# Antibody Fv design against a Methanomassiliicoccales helix-turn-helix domain protein

Target sequence: MEIEEVAKALSSDTRLKILRLLAEGEASAVHVYKVYNERFSDRRERATIYRELEVLFKCNFLVKTYKEESKEIVYRLAARSINLDLIQMTACAGP

Starting Fv, numbered sequentially along each chain: VH: QVQLQQSGPELVRPGVSVKISCKGSGYTSTDQLIHWVKQSHAESLEWIGVIWLDDGTKNYNQKFKDKATMTVDISSSTAYLELARLTSEDSAIYYCARNFDFTYLMAYWGQGTLVTVSS VL: DIVMTQTPKFLLVSAGDKVTITCKASQSIDSNFTWYQQKPGQSPKLLIYYTSSRAAGVPDRFTGSGYGTDFTFTISTVQAEDLAVYFCQQDYGDPPTFGGGTKVEIK

The predicted pose of the binder on its target:
Amino acid sequence: MEIEEVAKALSSDTRLKILRLLAEGEASAVHVYKVYNERFSDRRERATIYRELEVLFKCNFLVKTYKEESKEIVYRLAARSINLDLIQMTACAGP
Amino acid sequence: QVQLQQSGPELVRPGVSVKISCKGSGYTSTDQLIHWVKQSHAESLEWIGVIWLDDGTKNYNQKFKDKATMTVDISSSTAYLELARLTSEDSAIYYCARNFDFTYLMAYWGQGTLVTVSS
Amino acid sequence: DIVMTQTPKFLLVSAGDKVTITCKASQSIDSNFTWYQQKPGQSPKLLIYYTSSRAAGVPDRFTGSGYGTDFTFTISTVQAEDLAVYFCQQDYGDPPTFGGGTKVEIK
Repeated sequence: MEIEEVAKALSSDTRLKILRLLAEGEASAVHVYKVYNERFSDRRERATIYRELEVLFKCNFLVKTYKEESKEIVYRLAARSINLDLIQMTACAGP
Repeated sequence: QVQLQQSGPELVRPGVSVKISCKGSGYTSTDQLIHWVKQSHAESLEWIGVIWLDDGTKNYNQKFKDKATMTVDISSSTAYLELARLTSEDSAIYYCARNFDFTYLMAYWGQGTLVTVSS
Repeated sequence: DIVMTQTPKFLLVSAGDKVTITCKASQSIDSNFTWYQQKPGQSPKLLIYYTSSRAAGVPDRFTGSGYGTDFTFTISTVQAEDLAVYFCQQDYGDPPTFGGGTKVEIK
């Protein structure tokens, strides 16, 4: 990943809040939407939450998993940490 | 494979309302949404709005807020678009389009419903 | 609304030619950018999403790129079956908006 893409993805208050929610466990998009609006005062439309999840997924902060029992797709964090290489100007998932 | 079947063409007089249906099949997940799109000419696509099939949550393009009403029948997985007080400017092909894998994408499109408003 | 200015409006090309279509957004947007193909008498078909990701079954000759305000769609070697109108779309801001389309015809 390029450092600039990572920095842009993490510059959004909404995306940081979504990452905090997913740090507590995996969740479907609709569950993220509902919990976000219960927990944070800046309330977001459902379309907004879905778009922000897509950005985080495209930037490899999230992975998707199909849950056969509930027939849901859930998001979870792809990694606990991100390592920045300032010489190569790159970012990668940490251990 | 996801398939969307729309109701057939409508030929109506000005001032009436029309209700278009969009029924989907072949779903693999429970979190589904339907976009509605107007195509007035070959080069004119306009987003009308989106509705979620699980609870009927919806967002409208402000341009269509007083023209269009989106609803859903959750039990049949059918979305509806009602167009009110039709004029010749409402003559168009209306598409429904469905997301894929919790995206906000217009990934699968119905065949379109032609609405013709004539005096 | 974010205005998408799509150019050119029309291309007449020979099979095997490279086709390039551009869309310019009226403001900077992120990677939520999509390209559609609409063949005569058909519904739009998703080709490219997230700027550069090909949808399932879309051949390698179709590519997308871009950042900020400038987005590009390319057909590297156009084929007869590629006769269609092509549309760009942004879904970064509400409402999602489409470009005016590019009609591609093959000699």

Every structure here, and every gain, loss or tie in binding, is a computational prediction rather than a measurement.

## 1. VH S29L

The VH S29L change seems to do nothing for predicted binding. In CDR-H1, serine only grazes target K71, whereas leucine lies against the target's strand residues Y66, E72 and I73. The added hydrophobic contact brings no clear benefit, so the starting design remains the parent sequence.

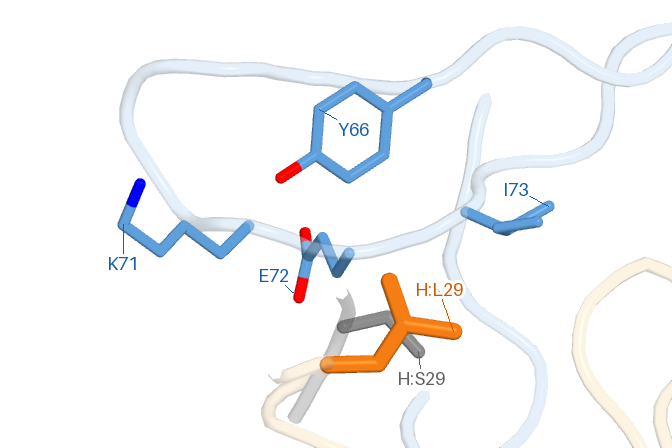
VH S29L beside target Y66, K71, E72 and I73, with the old side chain in gray, the new one in orange and target residues in blue. The close-ups each come from a single predicted structure, whose polar contacts are dashed; only those that persist from model to model count as bonds in the text.

## 2. VH Y104L

I read VH Y104L as a non-event for predicted binding. This CDR-H3 tyrosine rests on target A47 and R51, and its backbone hydrogen-bonds to target E54. Leucine keeps the packing and extends it to target Y50 but loses the hydrogen bond, changes that may offset each other. Tyrosine stays.

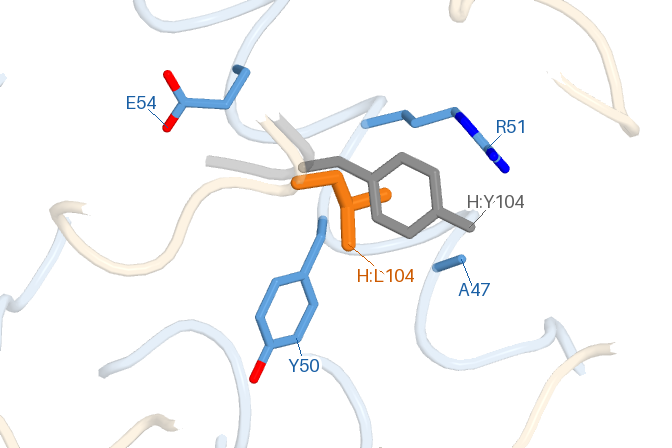
VH Y104L with target A47, Y50, R51 and E54.

## 3. VL G93S

VL G93S versus the parent sequence: predicted to be far stronger. The CDR-L3 glycine has no stable contact with the target, and serine merely brushes target R51. Elsewhere, VH N59 loses its hydrogen bond to target E45, VL Y50 comes off target E54, and VL D94 is no longer close to the like charge of target E45.

Serine's own contact hardly explains so large a gain. Replacing a flexible glycine may steady the loop, and easing the repulsion between acids may also help. This variant becomes the parent sequence.

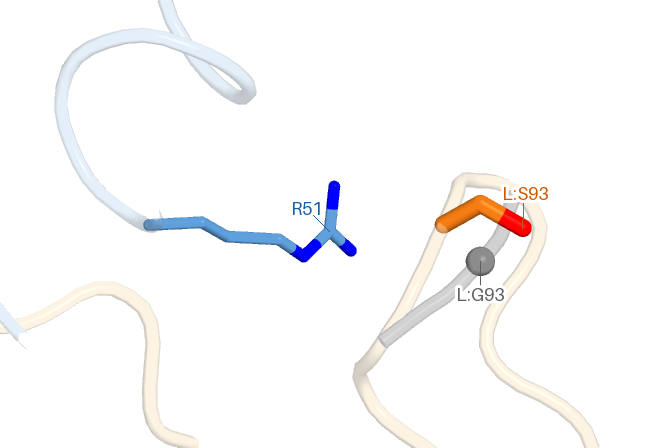
VL G93S with target R51.

## 4. VH S29L

With VH S29L on the new parent sequence, the binder is predicted to hold the target about as tightly. Light contact with target Y66 and K71 gives way to packing against Y66, E72 and I73. VH F102 gains contact with target Y50 and Y75, and VH N59 regains its bond to target E45. However, hydrogen bonds from the VH T28 backbone to target Y66 and from VL S53 to target K58 disappear. The substitution is not kept.

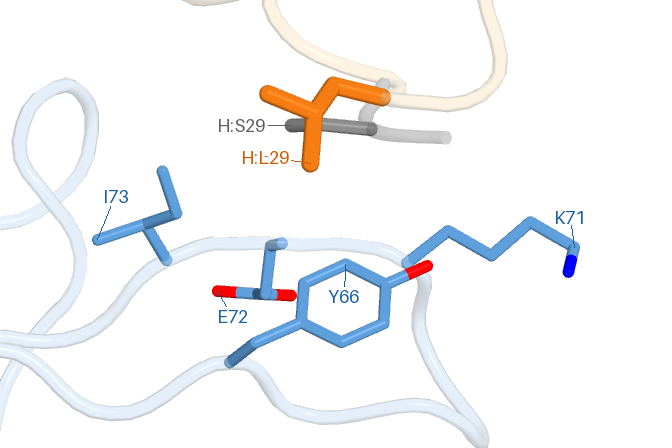
VH S29L with target Y66, K71, E72 and I73.

## 5. VH T103I

The VH T103I change appears to leave predicted binding where it was. Threonine, in CDR-H3, skims target Y50, E54 and K64. Isoleucine settles against A47 and Y50 and makes a backbone hydrogen bond to E54. Among other shifts, neighboring VH Y104 comes off target A47, so the larger side chain may mostly be redistributing contact within the loop. Threonine is retained.

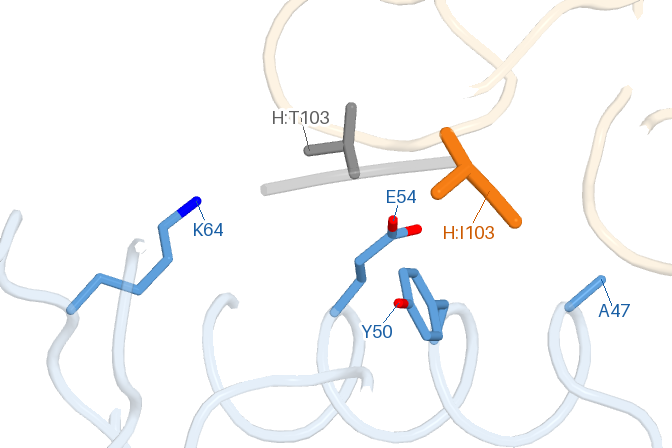
VH T103I with target A47, Y50, E54 and K64.

## 6. VH F102N

As I see it, VH F102N is a gain for predicted binding. The CDR-H3 phenylalanine lies against target K64 and I73, with a backbone hydrogen bond to target Y75. Asparagine gives up the K64 and Y75 contacts, stays on I73, reaches target A29 and hydrogen-bonds to the I73 backbone. A small amide that can pair with a strand's backbone plausibly suits this spot better than a bulky ring. The substitution joins VL G93S in the parent sequence.

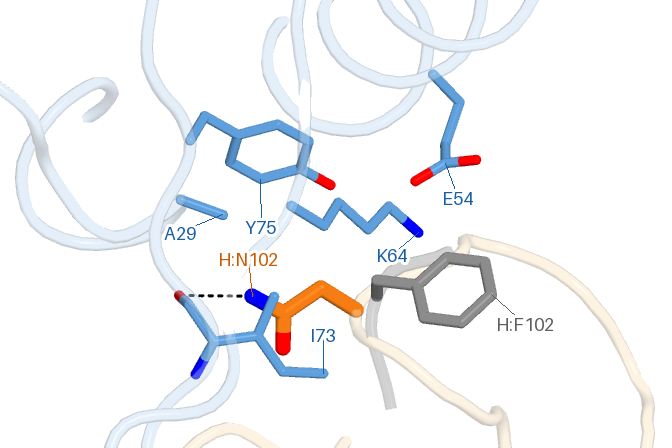
VH F102N with target A29, E54, K64, I73 and Y75.

## 7. VH Y104L

VH Y104L against the updated parent sequence: weaker in the prediction. Leucine again keeps tyrosine's contacts with target A47 and R51 and adds target Y50. VL Y67 gains a hydrogen bond to target K8, while those from the VH D101 backbone to target K64 and from VL S53 to target K58 are lost.

The local contacts do not explain why a substitution that was neutral in variant 2 now costs something. The intervening substitutions may have made the loop more reliant on tyrosine, which stays.

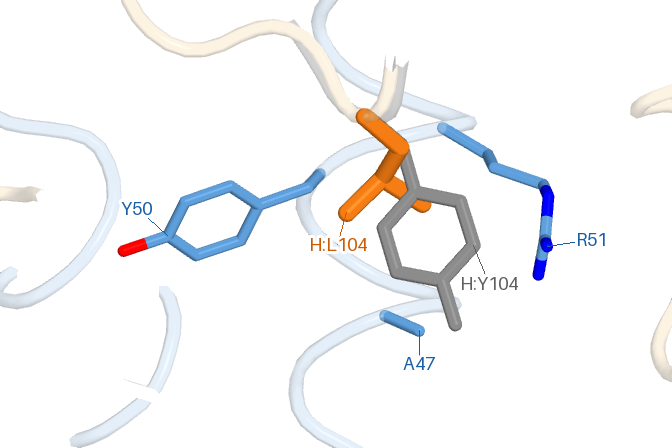
VH Y104L with target A47, Y50 and R51.

## 8. VH S29L

With VH S29L, modelled binding is about as tight as before. Serine grazes target K71 and E72, and leucine once more covers Y66, E72 and I73. The VH T28 backbone loses its bond to target Y66, VH D101 trades its backbone bond to target K64 for a salt bridge, and VL Y67 bonds to target K8. Extra bulk here has made no clear difference in any background, and serine remains.

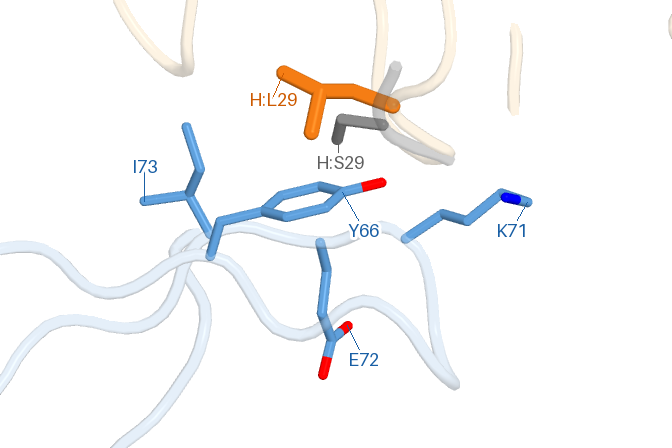
VH S29L with target Y66, K71, E72 and I73.

## 9. VL S93M

The VL S93M change seems to have no real effect on predicted binding. Like serine, methionine makes only glancing contact with target R51. At target K8, the VL D30 salt bridge is replaced by packing and a hydrogen bond from VL Y67. That such different side chains tie suggests the earlier gain came from removing glycine rather than from serine's hydroxyl. Serine is kept.

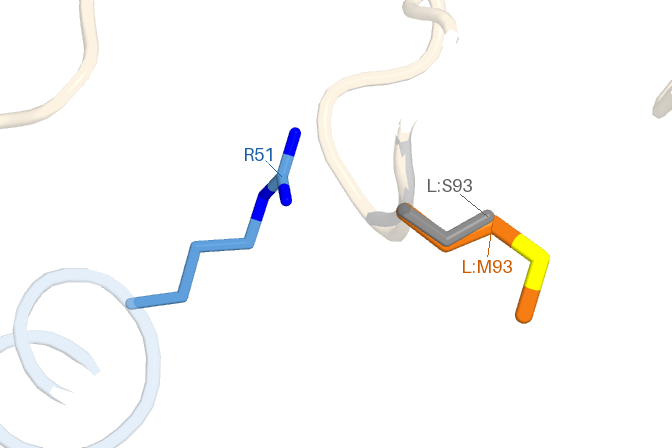
VL S93M with target R51.

## 10. VH D101N

To my eye, VH D101N is neutral for predicted binding. At this CDR-H3 position, both residues rest on target I73 and hydrogen-bond to target K64 through their backbone. Neither interaction needs a negative charge, which probably explains the tie. The parent sequence is unchanged.

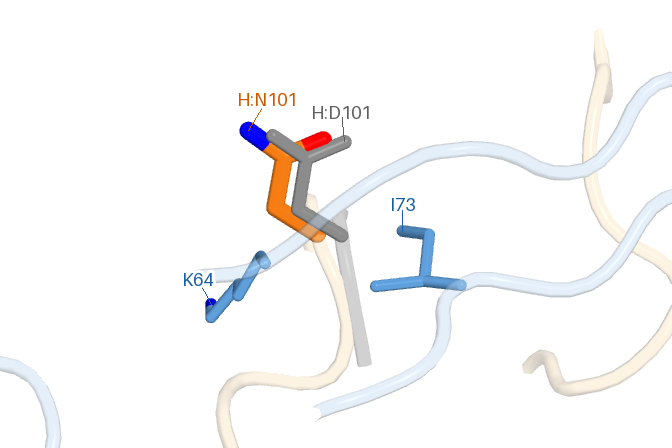
VH D101N with target K64 and I73.

## 11. VH Y104Q

VH Y104Q compared with the parent sequence: predicted to be far weaker. Glutamine keeps tyrosine's contact with target R51 but loses target A47. VH N102 shifts onto target Y50, giving up target A29 and its bond to the I73 backbone, and VH D101 swaps its backbone bond to target K64 for a salt bridge.

A flexible, polar side chain is probably a poor cover for alanine's methyl group and a poor support for the loop. That would fit the milder results with hydrophobic leucine. The variant is dropped.

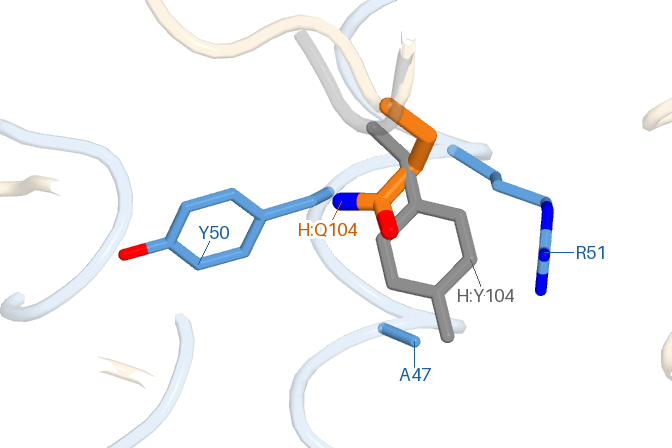
VH Y104Q with target A47, Y50 and R51.

## 12. VH K58T

With VH K58T, the binder is expected to bind about as tightly. Neither residue at this CDR-H2 position makes lasting contact with the target. VH T57 comes off target R46, VH D101 loses its backbone bond to target K64, and VH N102 switches its hydrogen bond from the target's I73 backbone to Y75. These shifts appear tolerable, and lysine stays.

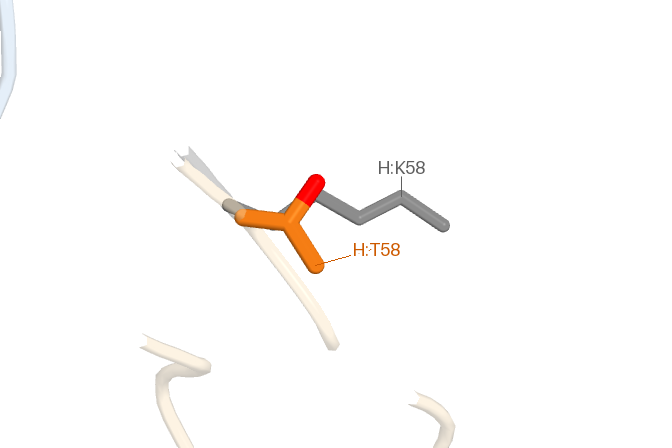
VH K58T, with no target residue close enough to be drawn.

## 13. VH T28S

The VH T28S change seems to make little difference to predicted binding. The CDR-H1 threonine hydrogen-bonds through its backbone to target Y66, which serine only brushes. As the VH S29L variants also suggest, this bond appears dispensable. The substitution is not carried forward.

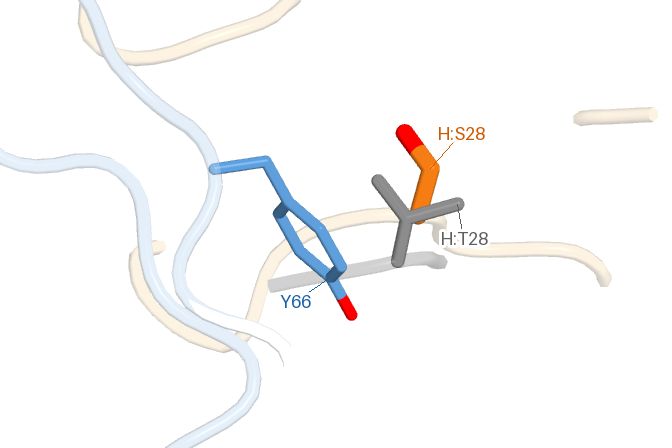
VH T28S with target Y66.

## 14. VL Y50G

I count VL Y50G as a loss for predicted binding. The CDR-L2 tyrosine lies against target K58, where a ring can cover the hydrocarbon stretch of the lysine. Glycine has no side chain and scarcely reaches it. VL S53 also loses its hydrogen bond to that lysine, and VH N102 loses its contacts with target A29 and the I73 backbone. The ring may therefore help seat the wider interface, and it is retained.

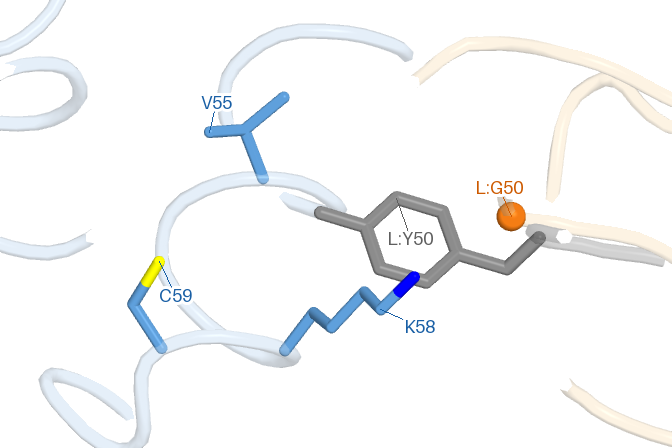
VL Y50G with target V55, K58 and C59.

## 15. VL D30S

VL D30S versus the parent sequence: equivalent in the prediction. The CDR-L1 aspartate forms a salt bridge with target K8. Serine makes no lasting contact, and VL Y67 lies against the lysine instead. Either the bridge contributes little or the new packing compensates. Aspartate stays.

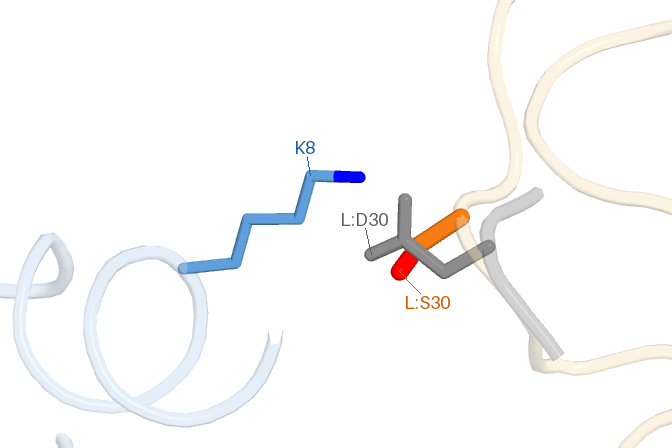
VL D30S with target K8.

## 16. VL Y92W

With VL Y92W, the binder appears just as tight in the prediction. Tyrosine and tryptophan both only skim target R51 from CDR-L3, so the larger ring finds no additional grip. The substitution is not adopted.

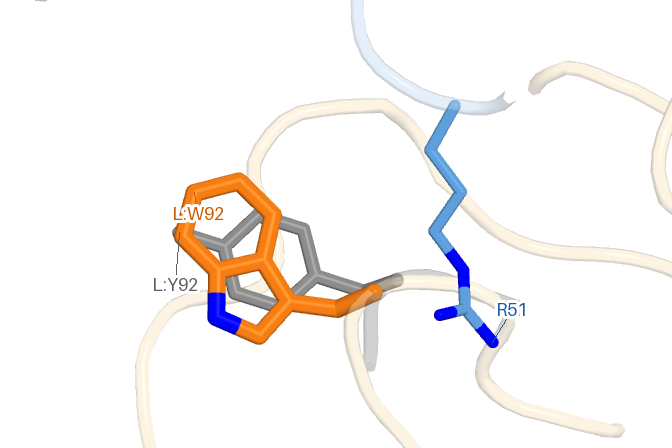
VL Y92W with target R51.

## The resulting design

The best design carries VL G93S and VH F102N. It is predicted to bind far better than the starting Fv, and its interface is modelled with confidence.

Final sequence: VH: QVQLQQSGPELVRPGVSVKISCKGSGYTSTDQLIHWVKQSHAESLEWIGVIWLDDGTKNYNQKFKDKATMTVDISSSTAYLELARLTSEDSAIYYCARNFDNTYLMAYWGQGTLVTVSS VL: DIVMTQTPKFLLVSAGDKVTITCKASQSIDSNFTWYQQKPGQSPKLLIYYTSSRAAGVPDRFTGSGYGTDFTFTISTVQAEDLAVYFCQQDYSDPPTFGGGTKVEIK

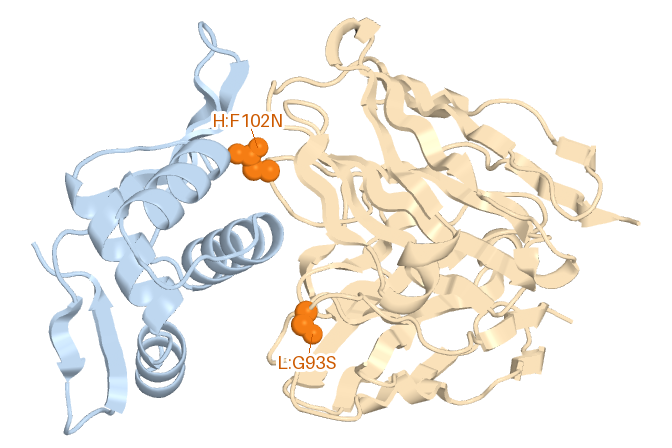
The whole final complex, with the target in pale blue, the binder in pale orange and the side chains that differ from the start as orange spheres.

## What this target wants from a binder

The modelled interface centers on the target's helical residues from R46 to K58. VH D31, D54 and D55 form salt bridges with target R46, and VH W52 covers target R46, A47 and Y50. Target R51 takes a salt bridge from VL D94 and a hydrogen bond from the VL D91 backbone. On the strands, VH T30 pairs backbone to backbone with target K71. None of these binder positions was varied, so their importance is inferred from structure alone.

Among the positions tested, the predictions favor tyrosine at VH 104 over target A47 and R51, and tyrosine at VL 50 against target K58. They prefer a small, polar asparagine to phenylalanine at VH 102, beside target A29 and I73. At VL 93 they favor serine over glycine, with methionine doing about as well.

The predictions argue against glycine at VL 50 or VL 93, glutamine at VH 104 and, in the improved background, leucine at VH 104. They show no clear reward for added bulk at VH 29, VH 103 or VL 92, or for the negative charge at VH 101 or VL 30.